# Editing a minibinder against archease

The target was the protein archease from Methanobacteriaceae.

Target sequence: MKNENKTYEYFDVTADIGICAYGKTIEKSFQNAALATFEIITDIKDVKPKLEKQIKIQSEDLQALLYDWITELIILLEAEQFISKEYILKITKVDKGYELEATLNGELYDTMIHSYKTEVKAITYHKMEIKKDGCGYKLQFILDL

Starting binder sequence: MLLRIYLAIYKRDDDDKPPFEYKRLGTIKFETEDLEEAKKKVEEIAEELEKEGIKYEIILIAKDAETGKNVEKEKKKN

Here is the predicted structure of the unmutated complex.
Amino acid sequence: MKNENKTYEYFDVTADIGICAYGKTIEKSFQNAALATFEIITDIKDVKPKLEKQIKIQSEDLQALLYDWITELIILLEAEQFISKEYILKITKVDKGYELEATLNGELYDTMIHSYKTEVKAITYHKMEIKKDGCGYKLQFILDL
Amino acid sequence: MLLRIYLAIYKRDDDDKPPFEYKRLGTIKFETEDLEEAKKKVEEIAEELEKEGIKYEIILIAKDAETGKNVEKEKKKN
Repeated sequence: MKNENKTYEYFDVTADIGICAYGKTIEKSFQNAALATFEIITDIKDVKPKLEKQIKIQSEDLQALLYDWITELIILLEAEQFISKEYILKITKVDKGYELEATLNGELYDTMIHSYKTEVKAITYHKMEIKKDGCGYKLQFILDL
Repeated sequence: MLLRIYLAIYKRDDDDKPPFEYKRLGTIKFETEDLEEAKKKVEEIAEELEKEGIKYEIILIAKDAETGKNVEKEKKKN
């Protein structure tokens, strides 16, 4: 039986969509959570890393950080029409939780280039789970469509 | 209910283009049980930016702190 190396996968939830995102580091799993989210919205393969943006997020725990991470990316899409594709992430434990610093490379959404698939309204805490085993991280979360 | 509030604050260019090129001034997060408190904070930030002659856009997103679902979304700009 062939084992499959996964970056992310989807599971069905009635009207919404579930994501499991994987990574050997917490940073890689957050990157793959973002890619999974944008793949719902458009064909991420058609997005080119032409523009660079930087963001910084602080949150009280890792679940809140995941929530805030995806929320920030949705805000960038809504406010700036920016779709991120490549990521340099650093997640650091700080006194009151966690800090995420990211350099994002992507481009502005252009209807002549990028498909429109499905709107993502929000990430939710429903069924949210962050697990670590000896080899890596699994992030489970549900997006409200 | 307890709300988690995000205020995303942008400076707009004086030449006024479509909102494709905003400059992010900051993001404020806080929790409150009173949505009107969040709206008042938006008005306070807007007033301060107006005093400095800054063209701005503020996006308010209110989320149910327990479920994470959006409760309200508003934009304010000059």

All structures and binding outcomes here came from computation, and none was measured.

## 1. F20W/K29Q

F20W/K29Q gave a predicted poorer binder than the starting design. The binder's loop residue Phe20 had rested against the target's Gln81. Lys29, on the binder's second strand, had formed a salt bridge with the target's Asp68 and a hydrogen bond to the backbone of Gln58. The candidate could not be placed reliably on the target, and neither edit could be singled out as the cause.

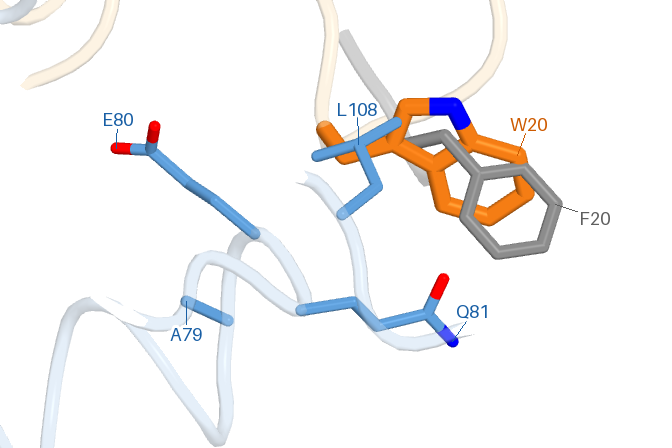
F20W near the target's Ala79, Glu80, Gln81 and Leu108, with the old side chain gray, the new one orange and target residues blue. Dashes in these pictures mark polar contacts in a single prediction; only those that persist from model to model count as bonds in the text.

## 2. K29M

After K29M, the binder was predicted to bind more loosely than the starting design, and its position was again uncertain. Methionine resembles lysine in length but lacks the charged tip that reached the target's Asp68 and Gln58. Both candidates without Lys29 fell behind, suggesting that this charge helped anchor the binder.

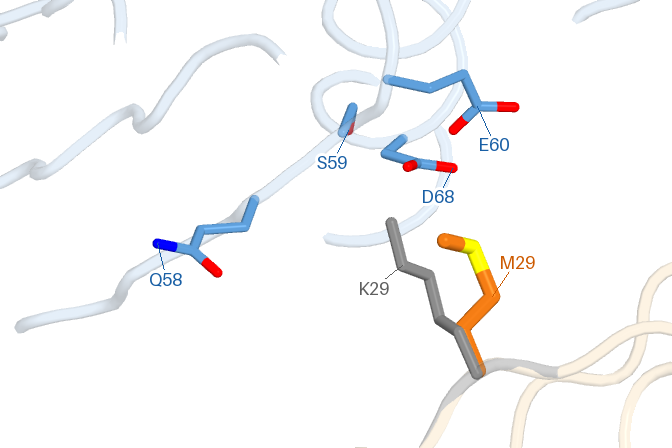
K29M, laid onto the earlier design's pose, near the target's Gln58, Ser59, Glu60 and Asp68.

## 3. L2K/A65K

Predicted binding improved after L2K/A65K, making this candidate the current lead. Binder position 2 had no stable contact before or after. In a binder loop, Ala65 had only grazed the target's Tyr125, whereas Lys65 formed a salt bridge with Glu60. The binder's Arg4 and Tyr6 also gained packing against the target's Tyr67 and Ile75, respectively. The new charge pair was a plausible contributor, though the edits were never tested separately.

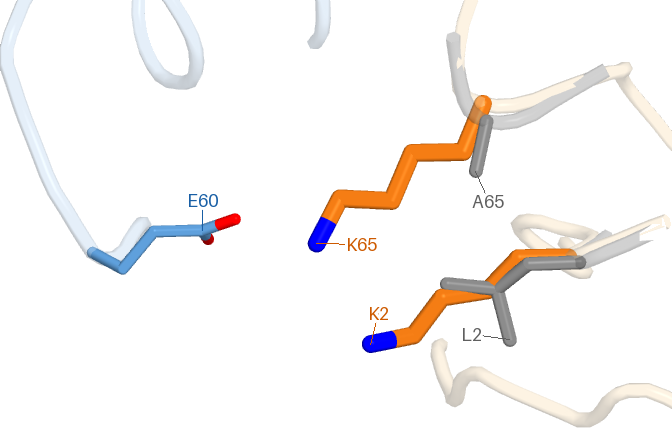
A65K and L2K, shown with the target's Glu60.

## 4. E66D/K69V

E66D/K69V produced a likely poorer binder than the current lead. Binder loop position 66 only brushed the target's Tyr125 with either acid. Lys69 had lain against the target's Asp144, while the shorter Val69 scarcely reached it or Thr124. Losing a long, positive side chain beside an acid may have hurt, but E66D could also have contributed.

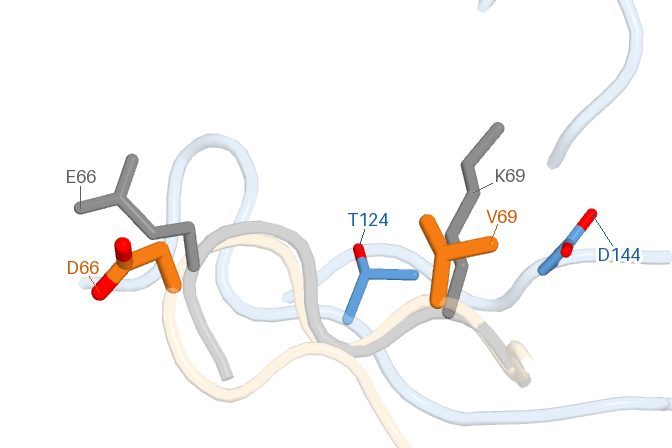
K69V and E66D, shown with the target's Thr124 and Asp144.

## 5. I59L

With I59L, the binder was expected to bind tighter, and it became the current lead. On the binder's third strand, Ile59 had packed against Ala79 of a target helix. Leu59 kept the hydrophobic character with different branching, yet touched Ile75 and Ala79 only lightly. The contacts did not explain the gain.

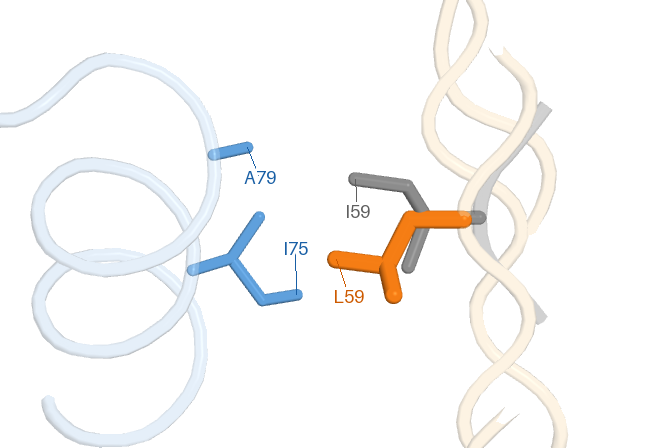
I59L beside the target's Ile75 and Ala79.

## 6. R24T

Modelled binding deteriorated sharply after R24T. From the binder's second strand, Arg24 had formed salt bridges with the target's Glu72 and Glu80. Thr24 retained only a hydrogen bond to Glu80. Arginine is long and spreads its positive charge over a broad tip, which probably let it span these helix acids as a short, neutral threonine could not.

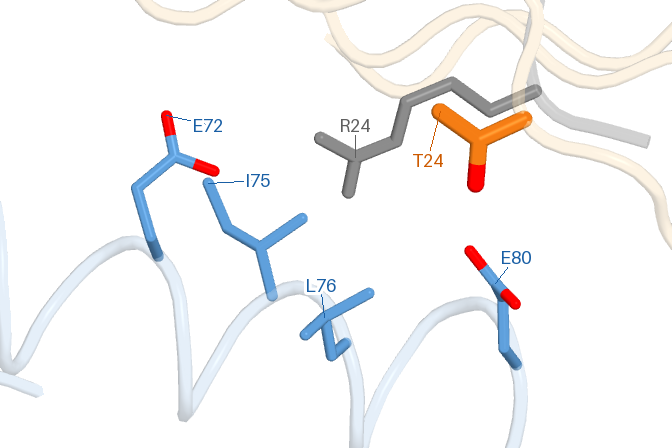
R24T near the target's Glu72, Ile75, Leu76 and Glu80.

## 7. K23E/K63N

K23E/K63N yielded a predicted better binder, which took over as the current lead. Binder position 23 made no lasting contact with either charge. On the third strand, Lys63 had packed against the target's Tyr67 and Thr71, while Asn63 hydrogen-bonded to Tyr67.

Elsewhere, the binder's Pro19 settled against the target's Glu80 and Gln81, and its Phe20 against Leu51, although some packing on Tyr67 and Asp68 was lost. A compact amide may have suited the tyrosine's hydroxyl, but the gain belonged to the pair of edits.

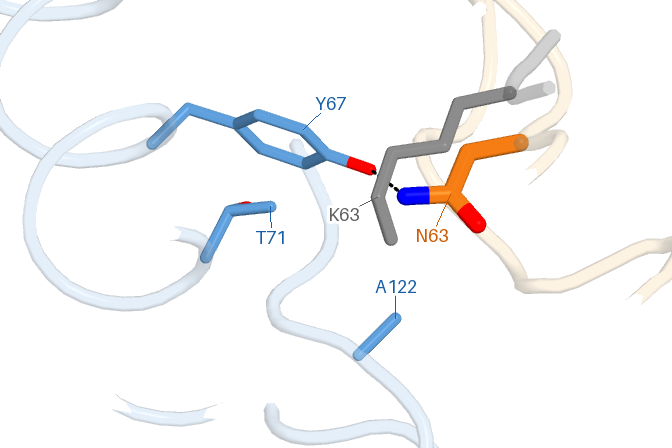
K63N near the target's Tyr67, Thr71 and Ala122.

## 8. F20K/R24V

After F20K/R24V, the binder was predicted to bind far more loosely than the current lead. Its Phe20 had nestled among the target's Leu51, Lys53, Phe82 and Leu108, with a backbone hydrogen bond to Glu80. Lys20 merely skimmed Leu108. Val24 gave up the salt bridges to Glu72 and Glu80 and hardly reached the latter. Burying a charge in a mostly hydrophobic patch is costly, as is leaving acids unpaired, so either edit could have done harm.

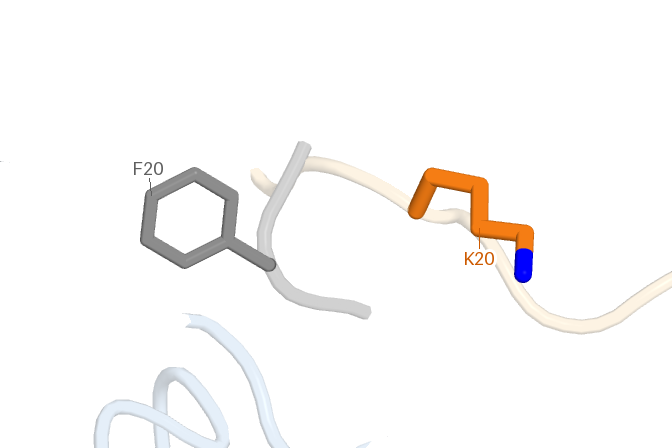
F20K, with the old binder laid onto the new pose and no target residue close enough to be drawn.

## 9. P18Y/R24K

Computed binding fell steeply after P18Y/R24K. The binder's loop residue Pro18 had leaned on the target's Leu108, but Tyr18 found no consistent partner, and the backbone hydrogen bond from nearby Phe20 to the target's Glu80 disappeared. Lys24 kept a positive charge yet reproduced neither of arginine's salt bridges. That hinted that reach and shape mattered alongside charge, although the loop edit clouded the comparison.

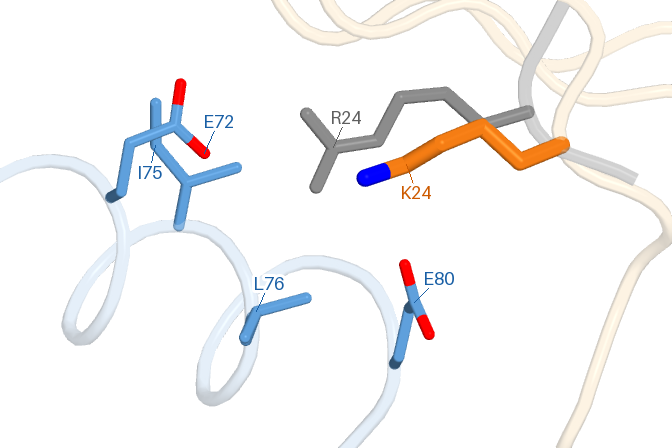
R24K near the target's Glu72, Ile75, Leu76 and Glu80.

## 10. Y6V/K73G

Y6V/K73G made a likely poorer binder than the current lead. On the binder's first strand, Tyr6 had covered the target's Tyr67, Thr71 and Ile75 while hydrogen-bonding to Asp68. Val6, with neither ring nor hydroxyl, kept only Thr71. On the fourth strand, Gly73 lost lysine's salt bridge to the target's Glu78 and its contacts with Lys121. Both edits removed side chains that engaged the target, and new packing by the binder's Arg4 and Ala8 apparently could not compensate.

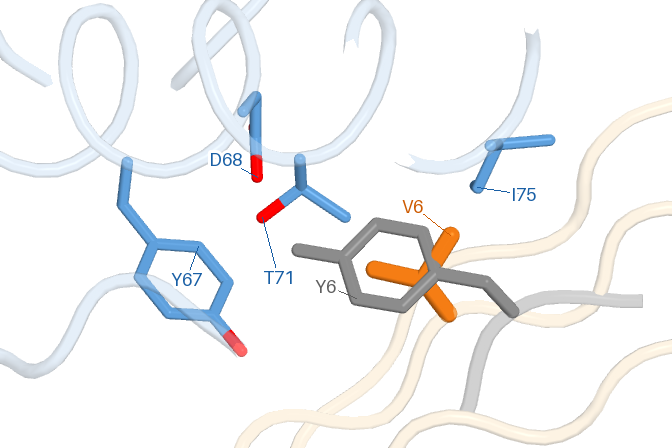
Y6V beside the target's Tyr67, Asp68, Thr71 and Ile75.

## 11. L59Q

After L59Q, the binder was expected to bind much more loosely. In the current lead, Leu59 packed against the target's Ile75, whereas Gln59 made only glancing contact with Ile75, Glu78 and Ala79. The binder's Glu31 also sat close to the like-charged target Glu60, and hydrogen bonds to the backbone of Glu78 and Glu80 were lost. A polar amide seemed a poor match for a hydrophobic spot that had accepted both isoleucine and leucine.

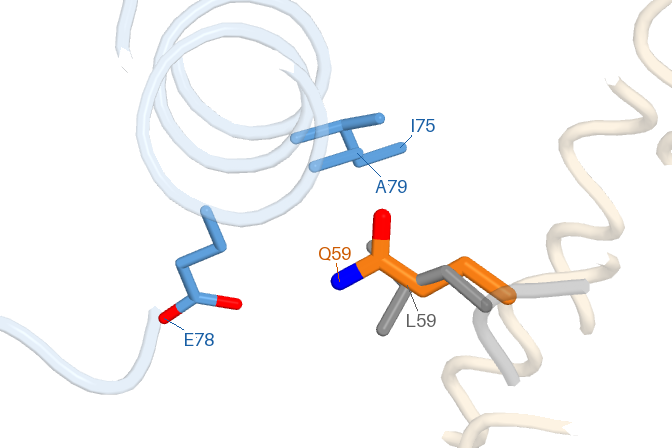
L59Q beside the target's Ile75, Glu78 and Ala79.

## 12. E57F

Predicted binding improved after E57F, and this candidate became the current lead. On the binder's third strand, Glu57 had hardly touched the target's Ala79, but Phe57 packed against it. The neighbouring Leu59 gained packing on the target's Glu78 and Ala79, and the binder's Lys75 on Glu78. Replacing an acid with a ring probably gave this small nonpolar patch a better cover, outweighing the contacts that binder residues Pro19 and Phe20 lost around Glu80.

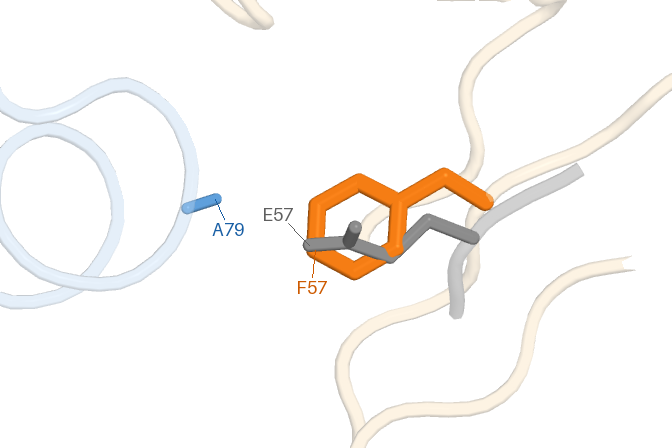
E57F beside the target's Ala79.

## 13. R24F

R24F gave a predicted poorer binder than the current lead. The binder's Arg24 had been paired with the target's Glu72, and Phe24 made no persistent contact at all. Bulk evidently could not stand in for the salt bridge. As with threonine, valine and lysine here, losing the pairing with Glu72 coincided with a setback.

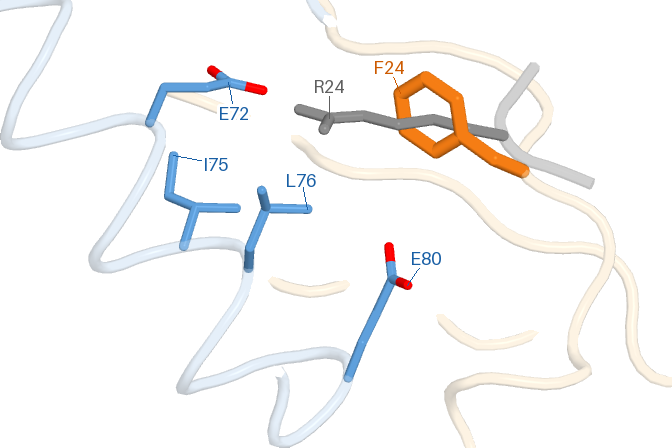
R24F near the target's Glu72, Ile75, Leu76 and Glu80.

## 14. T67W/K73R

After T67W/K73R, the binder was modelled as binding far more loosely, and it shifted on the target. Its loop residue Thr67 had shared a backbone hydrogen bond with the target's Tyr125, which Trp67 lost. Lys73 had only brushed the region around the target's Glu78 and Lys121, and Arg73 held no contact. The binder's Asn63 and Gly68 also let go of the target's Tyr67, and its Phe57 left Ala79. Bulky tryptophan may have disturbed the loop, though that edit was not isolated.

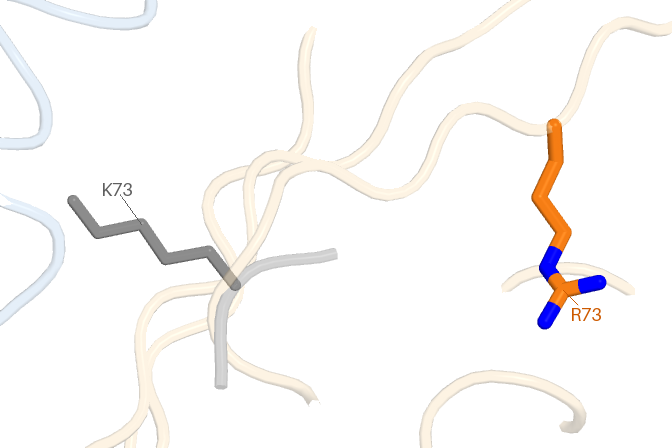
K73R, with the old binder laid onto the new pose and no target residue near enough to be drawn.

## 15. Y10T

Computed binding deteriorated after Y10T. On the binder's first strand, Tyr10 had lain across the target's Ala79 and Glu80 and hydrogen-bonded to Glu80. Thr10 also carried a hydroxyl but seemed too short, only grazing both. The binder's Tyr22 and Arg24 picked up contacts with Glu80, but its Phe20 slipped off the target's Leu51, Lys53 and Phe82.

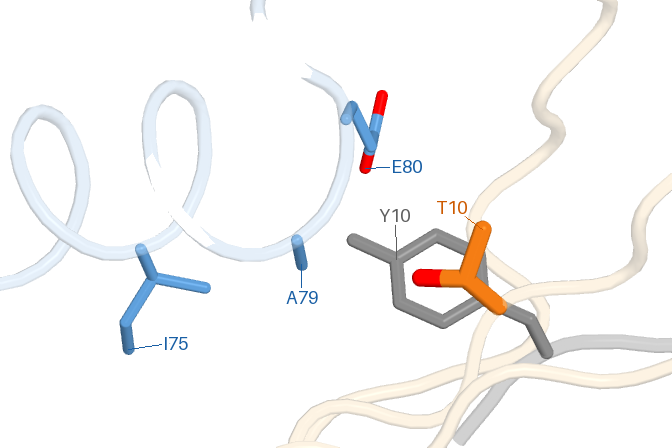
Y10T near the target's Ile75, Ala79 and Glu80.

## 16. A8P

A8P produced a likely far poorer binder than the current lead. Ala8, on the binder's first strand, had lightly touched the target's Ile75. Pro8 packed against it, but the binder's Leu59 lost Ile75 and Glu78, and its Phe20 lost Phe82. Proline restricts the backbone and lacks the amide hydrogen used in strand pairing, so it may have distorted the binding sheet.

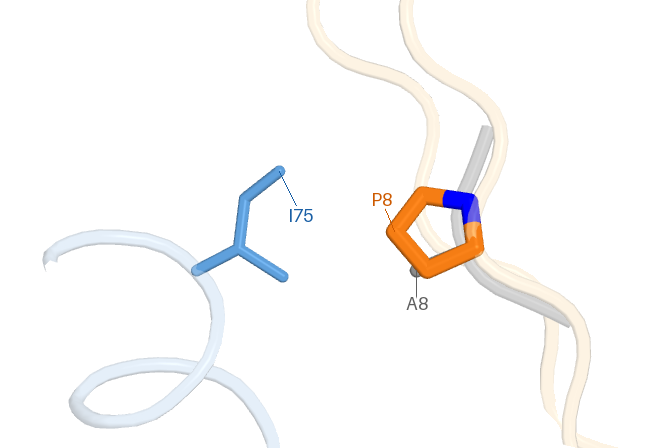
A8P beside the target's Ile75.

## The final design

Candidate 12 was the best overall, carrying L2K/K23E/E57F/I59L/K63N/A65K. It was predicted to bind far better than the starting design, with a confidently modelled interface.

Final binder sequence: MKLRIYLAIYKRDDDDKPPFEYERLGTIKFETEDLEEAKKKVEEIAEELEKEGIKYFILLIANDKETGKNVEKEKKKN

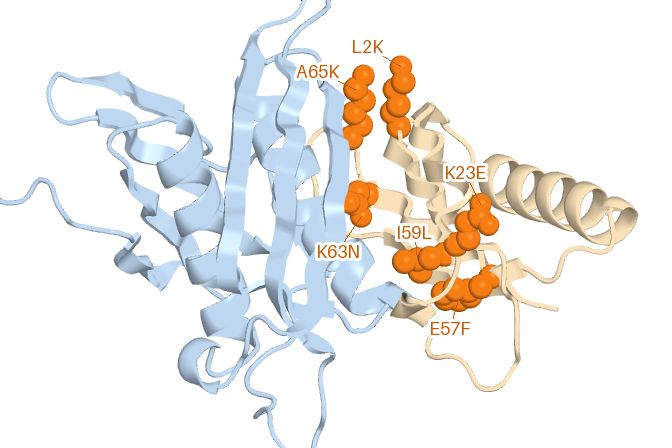
The whole final complex, with the target pale blue, the binder pale orange and side chains that differ from the start as orange spheres.

## What this target wants from a binder

The predictions favored hydrophobic cover for the target's helix at Ile75 and Ala79, supplied by the binder's Phe57, Leu59 and Ile61. Binder Tyr6 and Tyr10 combined ring packing on that helix with hydrogen bonds to Asp68 and Glu80, respectively. Binder Phe20 covered a separate patch formed by Leu51, Lys53, Phe82 and Leu108.

They also favored long, positive side chains facing the target's acids. The clearest cases were binder Arg24 against Glu72 and Lys29 against Asp68. In the final model, binder Arg4 also paired with Glu60, Lys69 with Asp16 and Asp144, and Lys75 with Glu78. Binder Asn63 and the backbone at positions 67 and 68 added hydrogen bonds to the target's Tyr67 and Tyr125.

The predictions disfavored replacing the binder's Arg24, neutralizing Lys29, shortening Tyr10, making position 59 polar or putting proline at position 8. With less certainty, because those edits came in pairs, they argued against shrinking Tyr6 or Lys69, charging position 20 or adding bulk at position 67.